Antibody variants against a bacterial ParE-like toxin domain

The surface this antibody covered was mostly helical, a patch of hydrophobic side chains set among charged ones, with strands alongside. It belongs to our target, a bacterial ParE-like toxin domain-containing protein.

Here is the target: MKIRRSASFFKDYKNLPAQIQIRADKQLLSLVENPKHPSLRIKKLRGTDIFEIRVTQGYRLTFKIEKEFLILRRIGTHDLLKQEGRR

And here is the starting antibody Fv: VH: EVQLVESGAEVKKPGSSVKVSCKASGDTRSYYVLSWVRQAPGQGLEWMGGILSNNGYTNYAQKFQGRVTITADESTSTAYMELSSLRSEDTAVYYCARRPLLFLLDYEELKISEVWGQGTTVTVSS VL: QSALTQPASVSGSLGQSVTISCTGSSSYIGDDNIVSWYQQHPGKAPNLMIYDSTRASGVSNRFSGSKSGNTASLTISGLQAEDEADYYCSSESETTPPVFGGGTKLTVL

Backbone model:
Amino acid sequence: MKIRRSASFFKDYKNLPAQIQIRADKQLLSLVENPKHPSLRIKKLRGTDIFEIRVTQGYRLTFKIEKEFLILRRIGTHDLLKQEGRR
Amino acid sequence: EVQLVESGAEVKKPGSSVKVSCKASGDTRSYYVLSWVRQAPGQGLEWMGGILSNNGYTNYAQKFQGRVTITADESTSTAYMELSSLRSEDTAVYYCARRPLLFLLDYEELKISEVWGQGTTVTVSS
Amino acid sequence: QSALTQPASVSGSLGQSVTISCTGSSSYIGDDNIVSWYQQHPGKAPNLMIYDSTRASGVSNRFSGSKSGNTASLTISGLQAEDEADYYCSSESETTPPVFGGGTKLTVL
Repeated sequence: MKIRRSASFFKDYKNLPAQIQIRADKQLLSLVENPKHPSLRIKKLRGTDIFEIRVTQGYRLTFKIEKEFLILRRIGTHDLLKQEGRR
Repeated sequence: EVQLVESGAEVKKPGSSVKVSCKASGDTRSYYVLSWVRQAPGQGLEWMGGILSNNGYTNYAQKFQGRVTITADESTSTAYMELSSLRSEDTAVYYCARRPLLFLLDYEELKISEVWGQGTTVTVSS
Repeated sequence: QSALTQPASVSGSLGQSVTISCTGSSSYIGDDNIVSWYQQHPGKAPNLMIYDSTRASGVSNRFSGSKSGNTASLTISGLQAEDEADYYCSSESETTPPVFGGGTKLTVL
């Protein structure tokens, strides 16, 4: 599985607290190597082709899959990302 | 591939400060986490602190809070660790270590790597 | 004492497997902690072997890391002479900055 990152994702990531960036990197490694890892808590956002994983209790990451690419969309607080499917 | 070269050995008096440099060469385009780790003679590893290259955020071990300052100069690809109020127990080898931030790479297979400098011996004696 | 506890030494014979343990409280060895393993040969800088459950680039598949309860483990299979070294675990989390264990000397017999 190859990873692709949107421009919005790069901006979101660069603005994260340091310890959240480190945790996000670890969750990305897990997602690629073992997408069924329990800590990921993968779910599909209702009414979309967008998936969400848990980074920490308060932080989430969204992505979608297109062919062999896993496309990272947004990363941020859980409440912030509740708007992901509406835009 | 990145290589890290640290500054040369230092002999210091108690109460003074030391500033160790860590210069990166090779492919330095990525953002990274850079850590400073020390090892006293015959002892284990001790994490001192780190810096994130993308925003300059620093974090320090509680033991060194107030005595250590970590900075980075991206124009020269060089990071620095300054330790003040030196004591004899600060005699150690000081390592820098660097790991890329993985979310900033496109179309590449993800790999975790961490590169270490050769170590800088700091001796604190009267 | 140390937040992470490792045995001072372990030994194993050529071609066999050995496991090095790293024990801590739930604040240091728990589900939310990233536990890493480092190898250090005498006079050399440490080398990252395992980051959480992922082998570092270039590390042989003879090395594997696992975590269960409040114990993390490094397993080295097919022991070779060059595996003789000091091994350190480390832990970090959102709330706990990095900390190293005391180290384990591995002797290959």

Every structure and every verdict on binding here came from prediction, and nothing was measured. Numbering runs sequentially along each chain. Antibody residues are marked heavy or light, and all others are the target's.

At the start, heavy CDR-H3 lay against Y13, D25, L28 and L29 and hydrogen-bonded to R5. The other heavy loops met K14 and A18, while the light chain covered R23, K26 and E33. Each variant was built on the current lead and compared with it.

1. Heavy I112->T + light E94->D was predicted to bind worse. In the current lead, heavy I112 rested on L29, and light E94 reached from CDR-L3 to Q19, I20 and T56. The variant could not be placed reliably. Both side chains became smaller and may have lost packing, but neither replacement can be blamed alone.

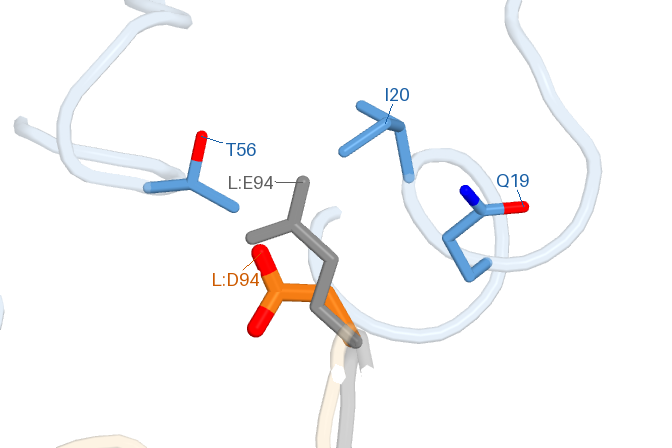
Light E94->D beside Q19, I20 and T56, with the old side chain gray, the new one orange and target residues blue. Each close-up shows one of several predicted models, with close polar atoms joined by dashes; the text counts only contacts that most of the models share.

2. With heavy L102->R, predicted affinity decreased sharply. This CDR-H3 leucine had lain against D25 and L29, its backbone hydrogen-bonded to D25. No dependable structure emerged for the variant. Despite the nearby acid, a long, charged arginine probably fitted poorly against hydrophobic L29.

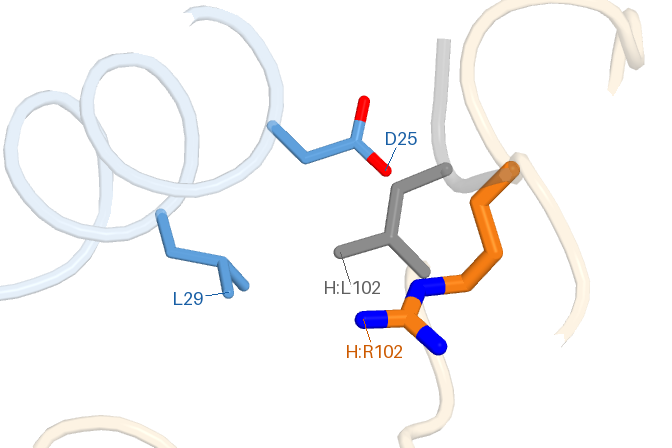
Heavy L102->R with target D25 and L29.

3. Heavy Y31->Q + light E94->Y was predicted to be deleterious. Heavy Y31, in CDR-H1, had hydrogen-bonded to K14, and light E94 had met Q19, I20 and T56. A bulky ring may have crowded the latter site, but the binding geometry was uncertain and the two effects could not be separated.

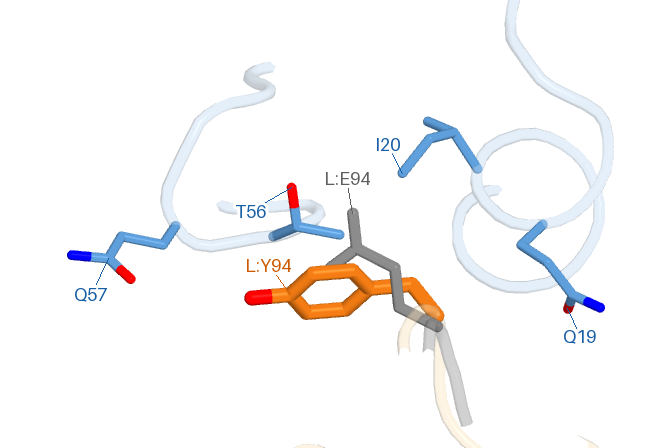
Light E94->Y with target Q19, I20, T56 and Q57.

4. Predicted affinity was far lower for heavy R99->N. This CDR-H3 arginine had only grazed I22, and the variant gave no trustworthy complex, so these contacts do not explain the loss. The arginine may have supported the loop or supplied a useful charge.

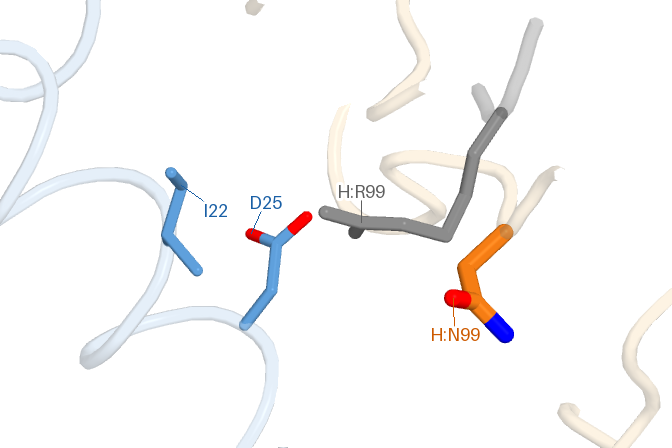
Heavy R99->N with target I22 and D25.

5. Heavy N54->V, in CDR-H2, was predicted to be neutral. A hydrogen bond to the K14 backbone gave way to packing against K14, while heavy N55 picked up a bond to that backbone, perhaps compensating. Elsewhere, heavy Y31 met F10, heavy R99 formed a salt bridge with D25, and heavy F103 left L72.

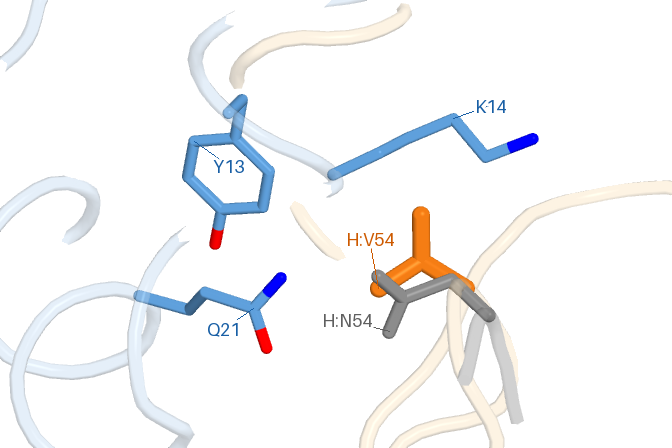
Heavy N54->V with target Y13, K14 and Q21.

6. Heavy V33->W left predicted affinity about the same. In CDR-H1, valine had scarcely reached I22, whereas tryptophan packed against it. The larger ring was accommodated without evident benefit, and the starting design remained the current lead.

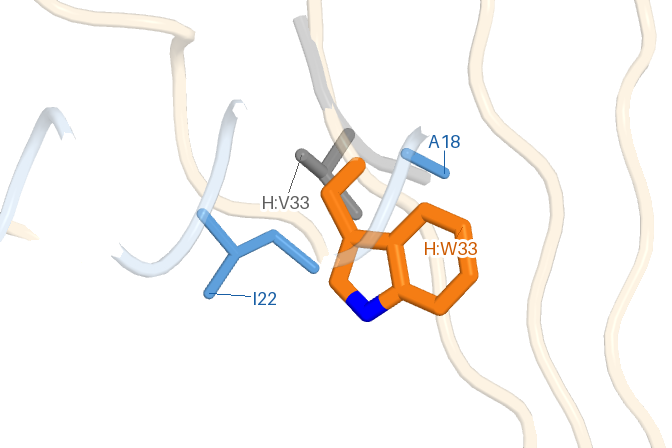
Heavy V33->W with target A18 and I22.

7. Heavy F103->L was predicted to bind better and became the current lead. In CDR-H3, phenylalanine had sat among Y13, D25, L28 and L72. Leucine gave up L72 but added F9 and A24, and its backbone bonded to D25 as well as R5. Heavy E108 also reached K2. The smaller, branched side chain probably settled more snugly into this largely hydrophobic pocket.

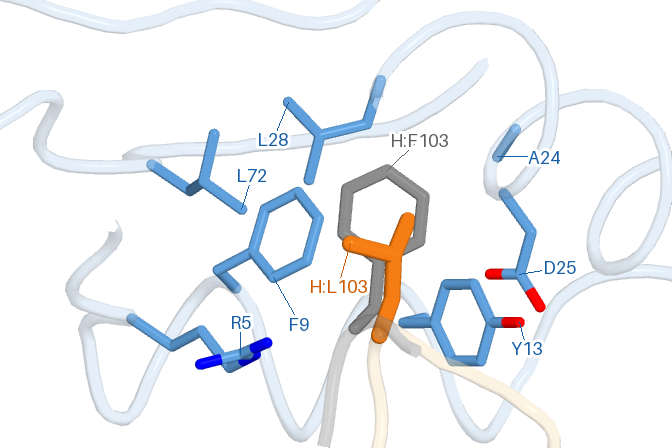
Heavy F103->L with target R5, F9, Y13, A24, D25, L28 and L72.

8. Heavy L102->F + light D52->F was predicted to bind far worse. Heavy L102 had packed against D25 and L29, and light D52, in CDR-L2, had made a salt bridge with K26. The new contacts could not be read with confidence. Crowding at the first site, lost charge pairing at the second, or both could have been responsible.

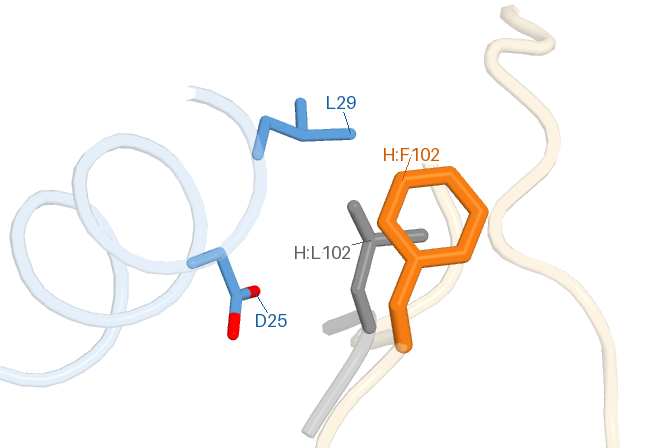
Heavy L102->F with target D25 and L29.

9. With heavy L52->F, predicted affinity increased, and the replacement was carried forward. The CDR-H2 leucine had touched A18, while phenylalanine spanned both A18 and I22. Its broader face plausibly covered more of this nonpolar stretch of helix. Heavy E108 also gained a salt bridge with R4.

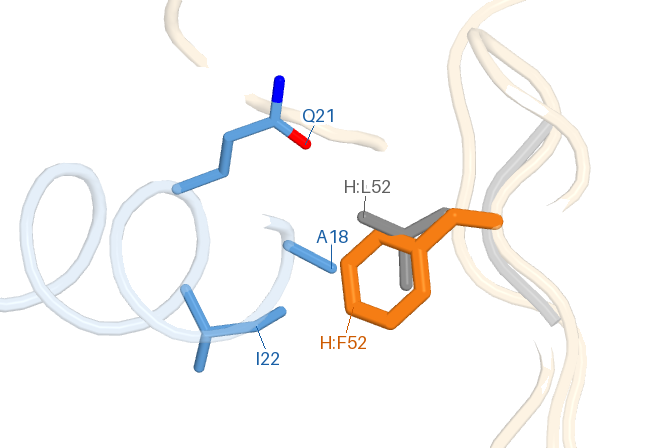
Heavy L52->F with target A18, Q21 and I22.

10. Light D32->Q was predicted to be neutral and was not kept. In the current lead, this CDR-L1 aspartate formed salt bridges with R23 and R54 and a backbone hydrogen bond to R23. Glutamine merely brushed both arginines. Charge pairs must repay the cost of shedding water, which may be why these seemed dispensable.

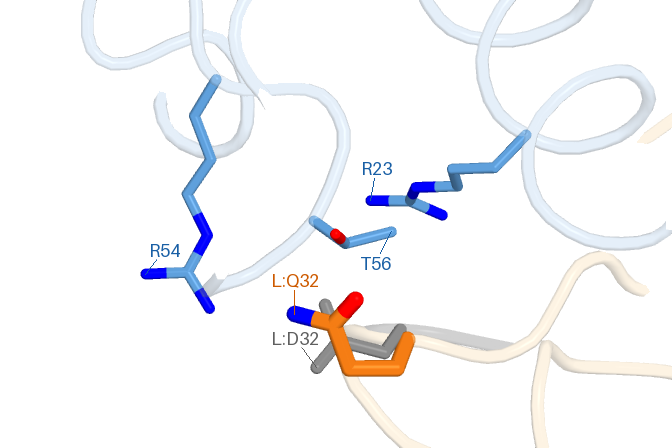
Light D32->Q with target R23, R54 and T56.

11. Heavy T58->I + heavy Y107->T was predicted to be beneficial, and both entered the current lead. Heavy position 58, in CDR-H2, had no persistent target contact before or after. Heavy position 107, in CDR-H3, kept its backbone bond to R5. The contacts therefore do not explain the gain, and neither replacement can take sole credit.

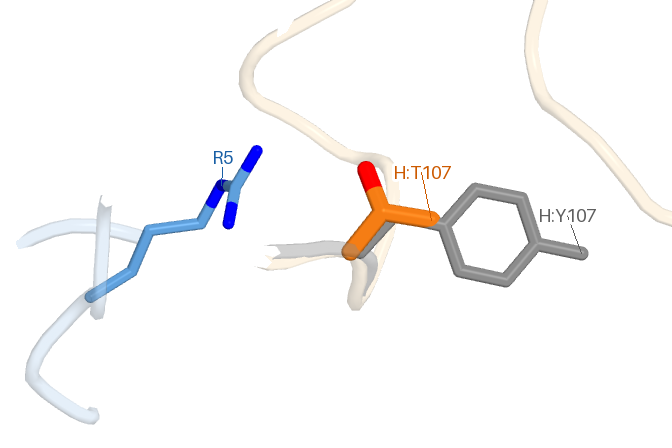
Heavy Y107->T with target R5.

12. Predicted affinity was lower after heavy F52->Y. The ring still covered A18 and I22, but heavy I112 lost L29 and light D31 lost its backbone bond to R23, although heavy L104 gained F10. The added hydroxyl may have suited this nonpolar spot poorly and shifted the wider interface.

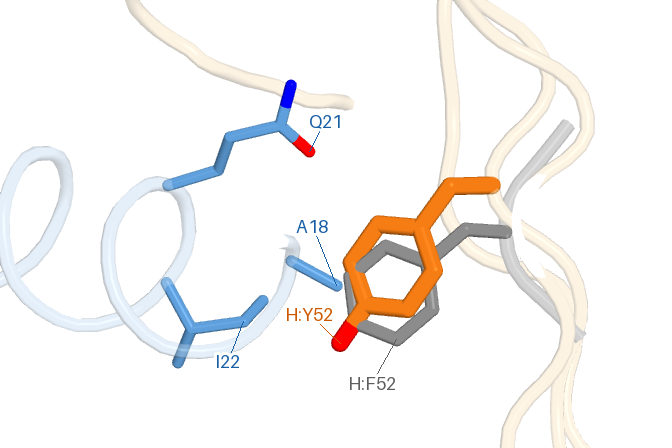
Heavy F52->Y with target A18, Q21 and I22.

13. Light N33->S + light I34->L was predicted to bind about as well as the current lead. In CDR-L1, serine made a backbone hydrogen bond to R23, which asparagine had only skimmed, and leucine lay against K26 as isoleucine had. The extra bond brought no evident advantage, and the pair was set aside.

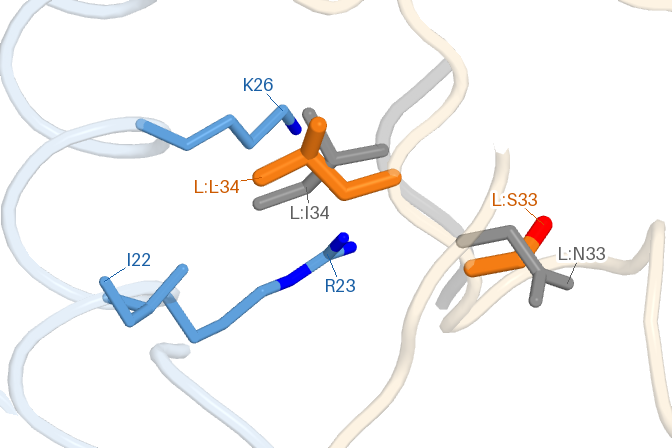
Light N33->S + light I34->L with target I22, R23 and K26.

14. Heavy L103->D was predicted to be deleterious. Leucine had contacted F9, Y13, A24, D25 and L28. Aspartate retained only Y13 and lost the backbone bonds to R5 and D25. Nearby, a backbone bond to R5 passed from heavy L105 to heavy L104, which left Y13, and heavy Y31 lost its bond to K14. A carboxylate was probably costly in a hydrophobic pocket next to another acid.

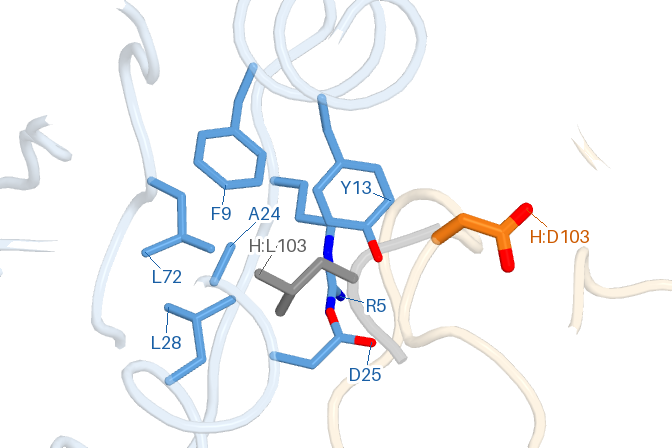
Heavy L103->D with target R5, F9, Y13, A24, D25, L28 and L72.

15. For heavy Y31->E, predicted affinity was essentially unchanged, so tyrosine stayed. It had packed against K14 and hydrogen-bonded to it, whereas glutamate held no lasting contact despite its complementary charge. That suggests the tyrosine's contacts contributed little overall.

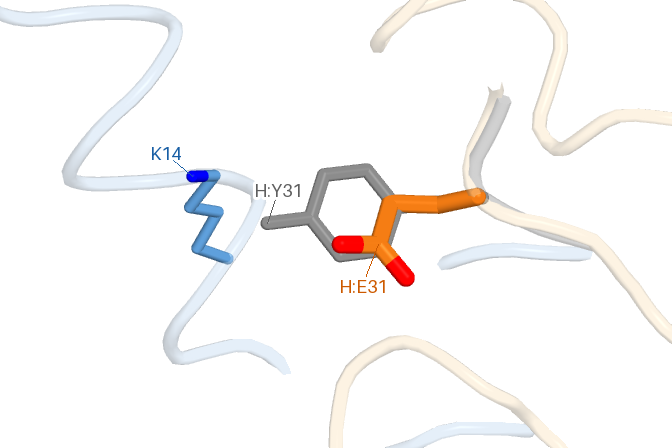
Heavy Y31->E with target K14.

16. Light N33->E was predicted to be neutral and was left behind. Like asparagine, glutamate sat at the fringe of R23, and light D32 lost its salt bridge to that arginine. Simply adding an acid near a basic residue did not create a new pair.

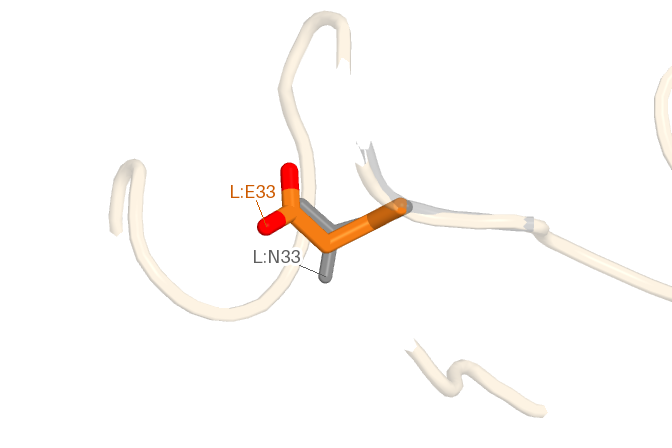
Light N33->E, with no target residue close enough to be drawn.

17. With heavy L105->E, predicted affinity held about level, and leucine was retained. Both residues bonded to R5 through the CDR-H3 backbone. Such a bond needs no particular side chain, which probably explains why so large a chemical change was tolerated.

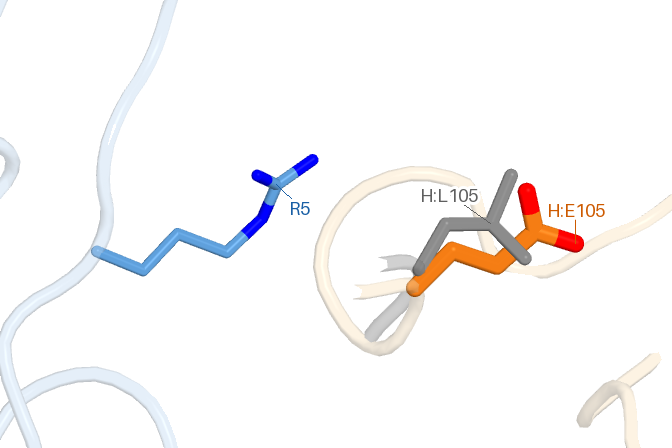
Heavy L105->E with target R5.

18. Light Y51->W + light E92->D was predicted to bind much like the current lead and was not adopted. The framework tryptophan added I22 and D25 to tyrosine's contacts with K26 and L29. In CDR-L3, glutamate had hardly met I22, while aspartate made a salt bridge and a backbone bond with R23. Some packing was gained elsewhere too, but light D31 lost its bond to R23, and the salt bridges from light D32 to R23 and light D52 to K26 broke. Gains and losses may have cancelled.

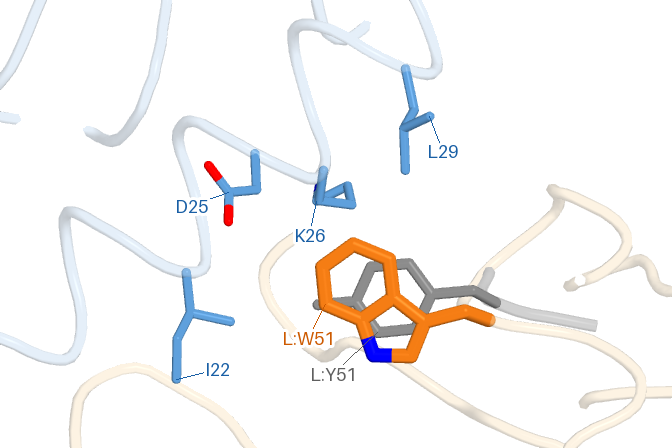
Light Y51->W with target I22, D25, K26 and L29.

So the best design was variant 11, carrying heavy L52->F + heavy T58->I + heavy F103->L + heavy Y107->T. It was predicted to bind far better than the start, with a confidently modelled interface.

Here is its sequence: VH: EVQLVESGAEVKKPGSSVKVSCKASGDTRSYYVLSWVRQAPGQGLEWMGGIFSNNGYINYAQKFQGRVTITADESTSTAYMELSSLRSEDTAVYYCARRPLLLLLDTEELKISEVWGQGTTVTVSS VL: QSALTQPASVSGSLGQSVTISCTGSSSYIGDDNIVSWYQQHPGKAPNLMIYDSTRASGVSNRFSGSKSGNTASLTISGLQAEDEADYYCSSESETTPPVFGGGTKLTVL

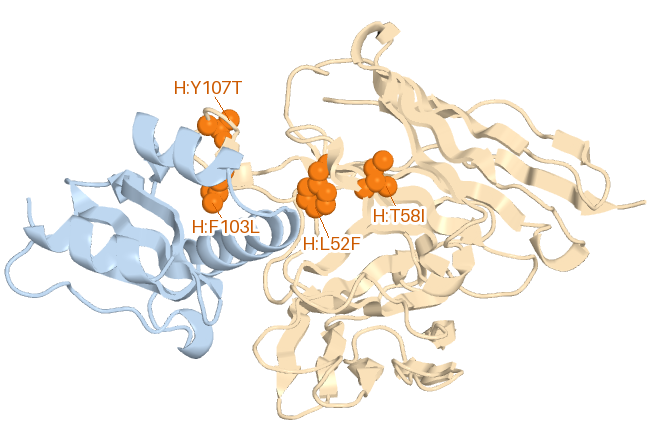
The whole final complex, with the target pale blue, the antibody pale orange and side chains that differ from the start as orange spheres.

What, then, did this target want? The predictions favored a hydrophobic CDR-H3, with leucine at heavy 103 among F9, Y13, A24 and L28, and heavy L102, L110 and I112 around target L29. Backbone hydrogen bonds to R5 and D25 accompanied that packing. They also favored phenylalanine at heavy 52, over A18 and I22, and keeping arginine at heavy 99, though its role was unclear.

The predictions argued against arginine at heavy 102, aspartate at heavy 103 and a hydroxyl on the ring at heavy 52. Heavy I112, light D52 and light E94 deserve caution, though they were replaced only in pairs. Around K14 and R23, polar contacts came and went with little predicted effect. The clearest predicted gains came from matching nonpolar side chains to the shape of the target's helical face.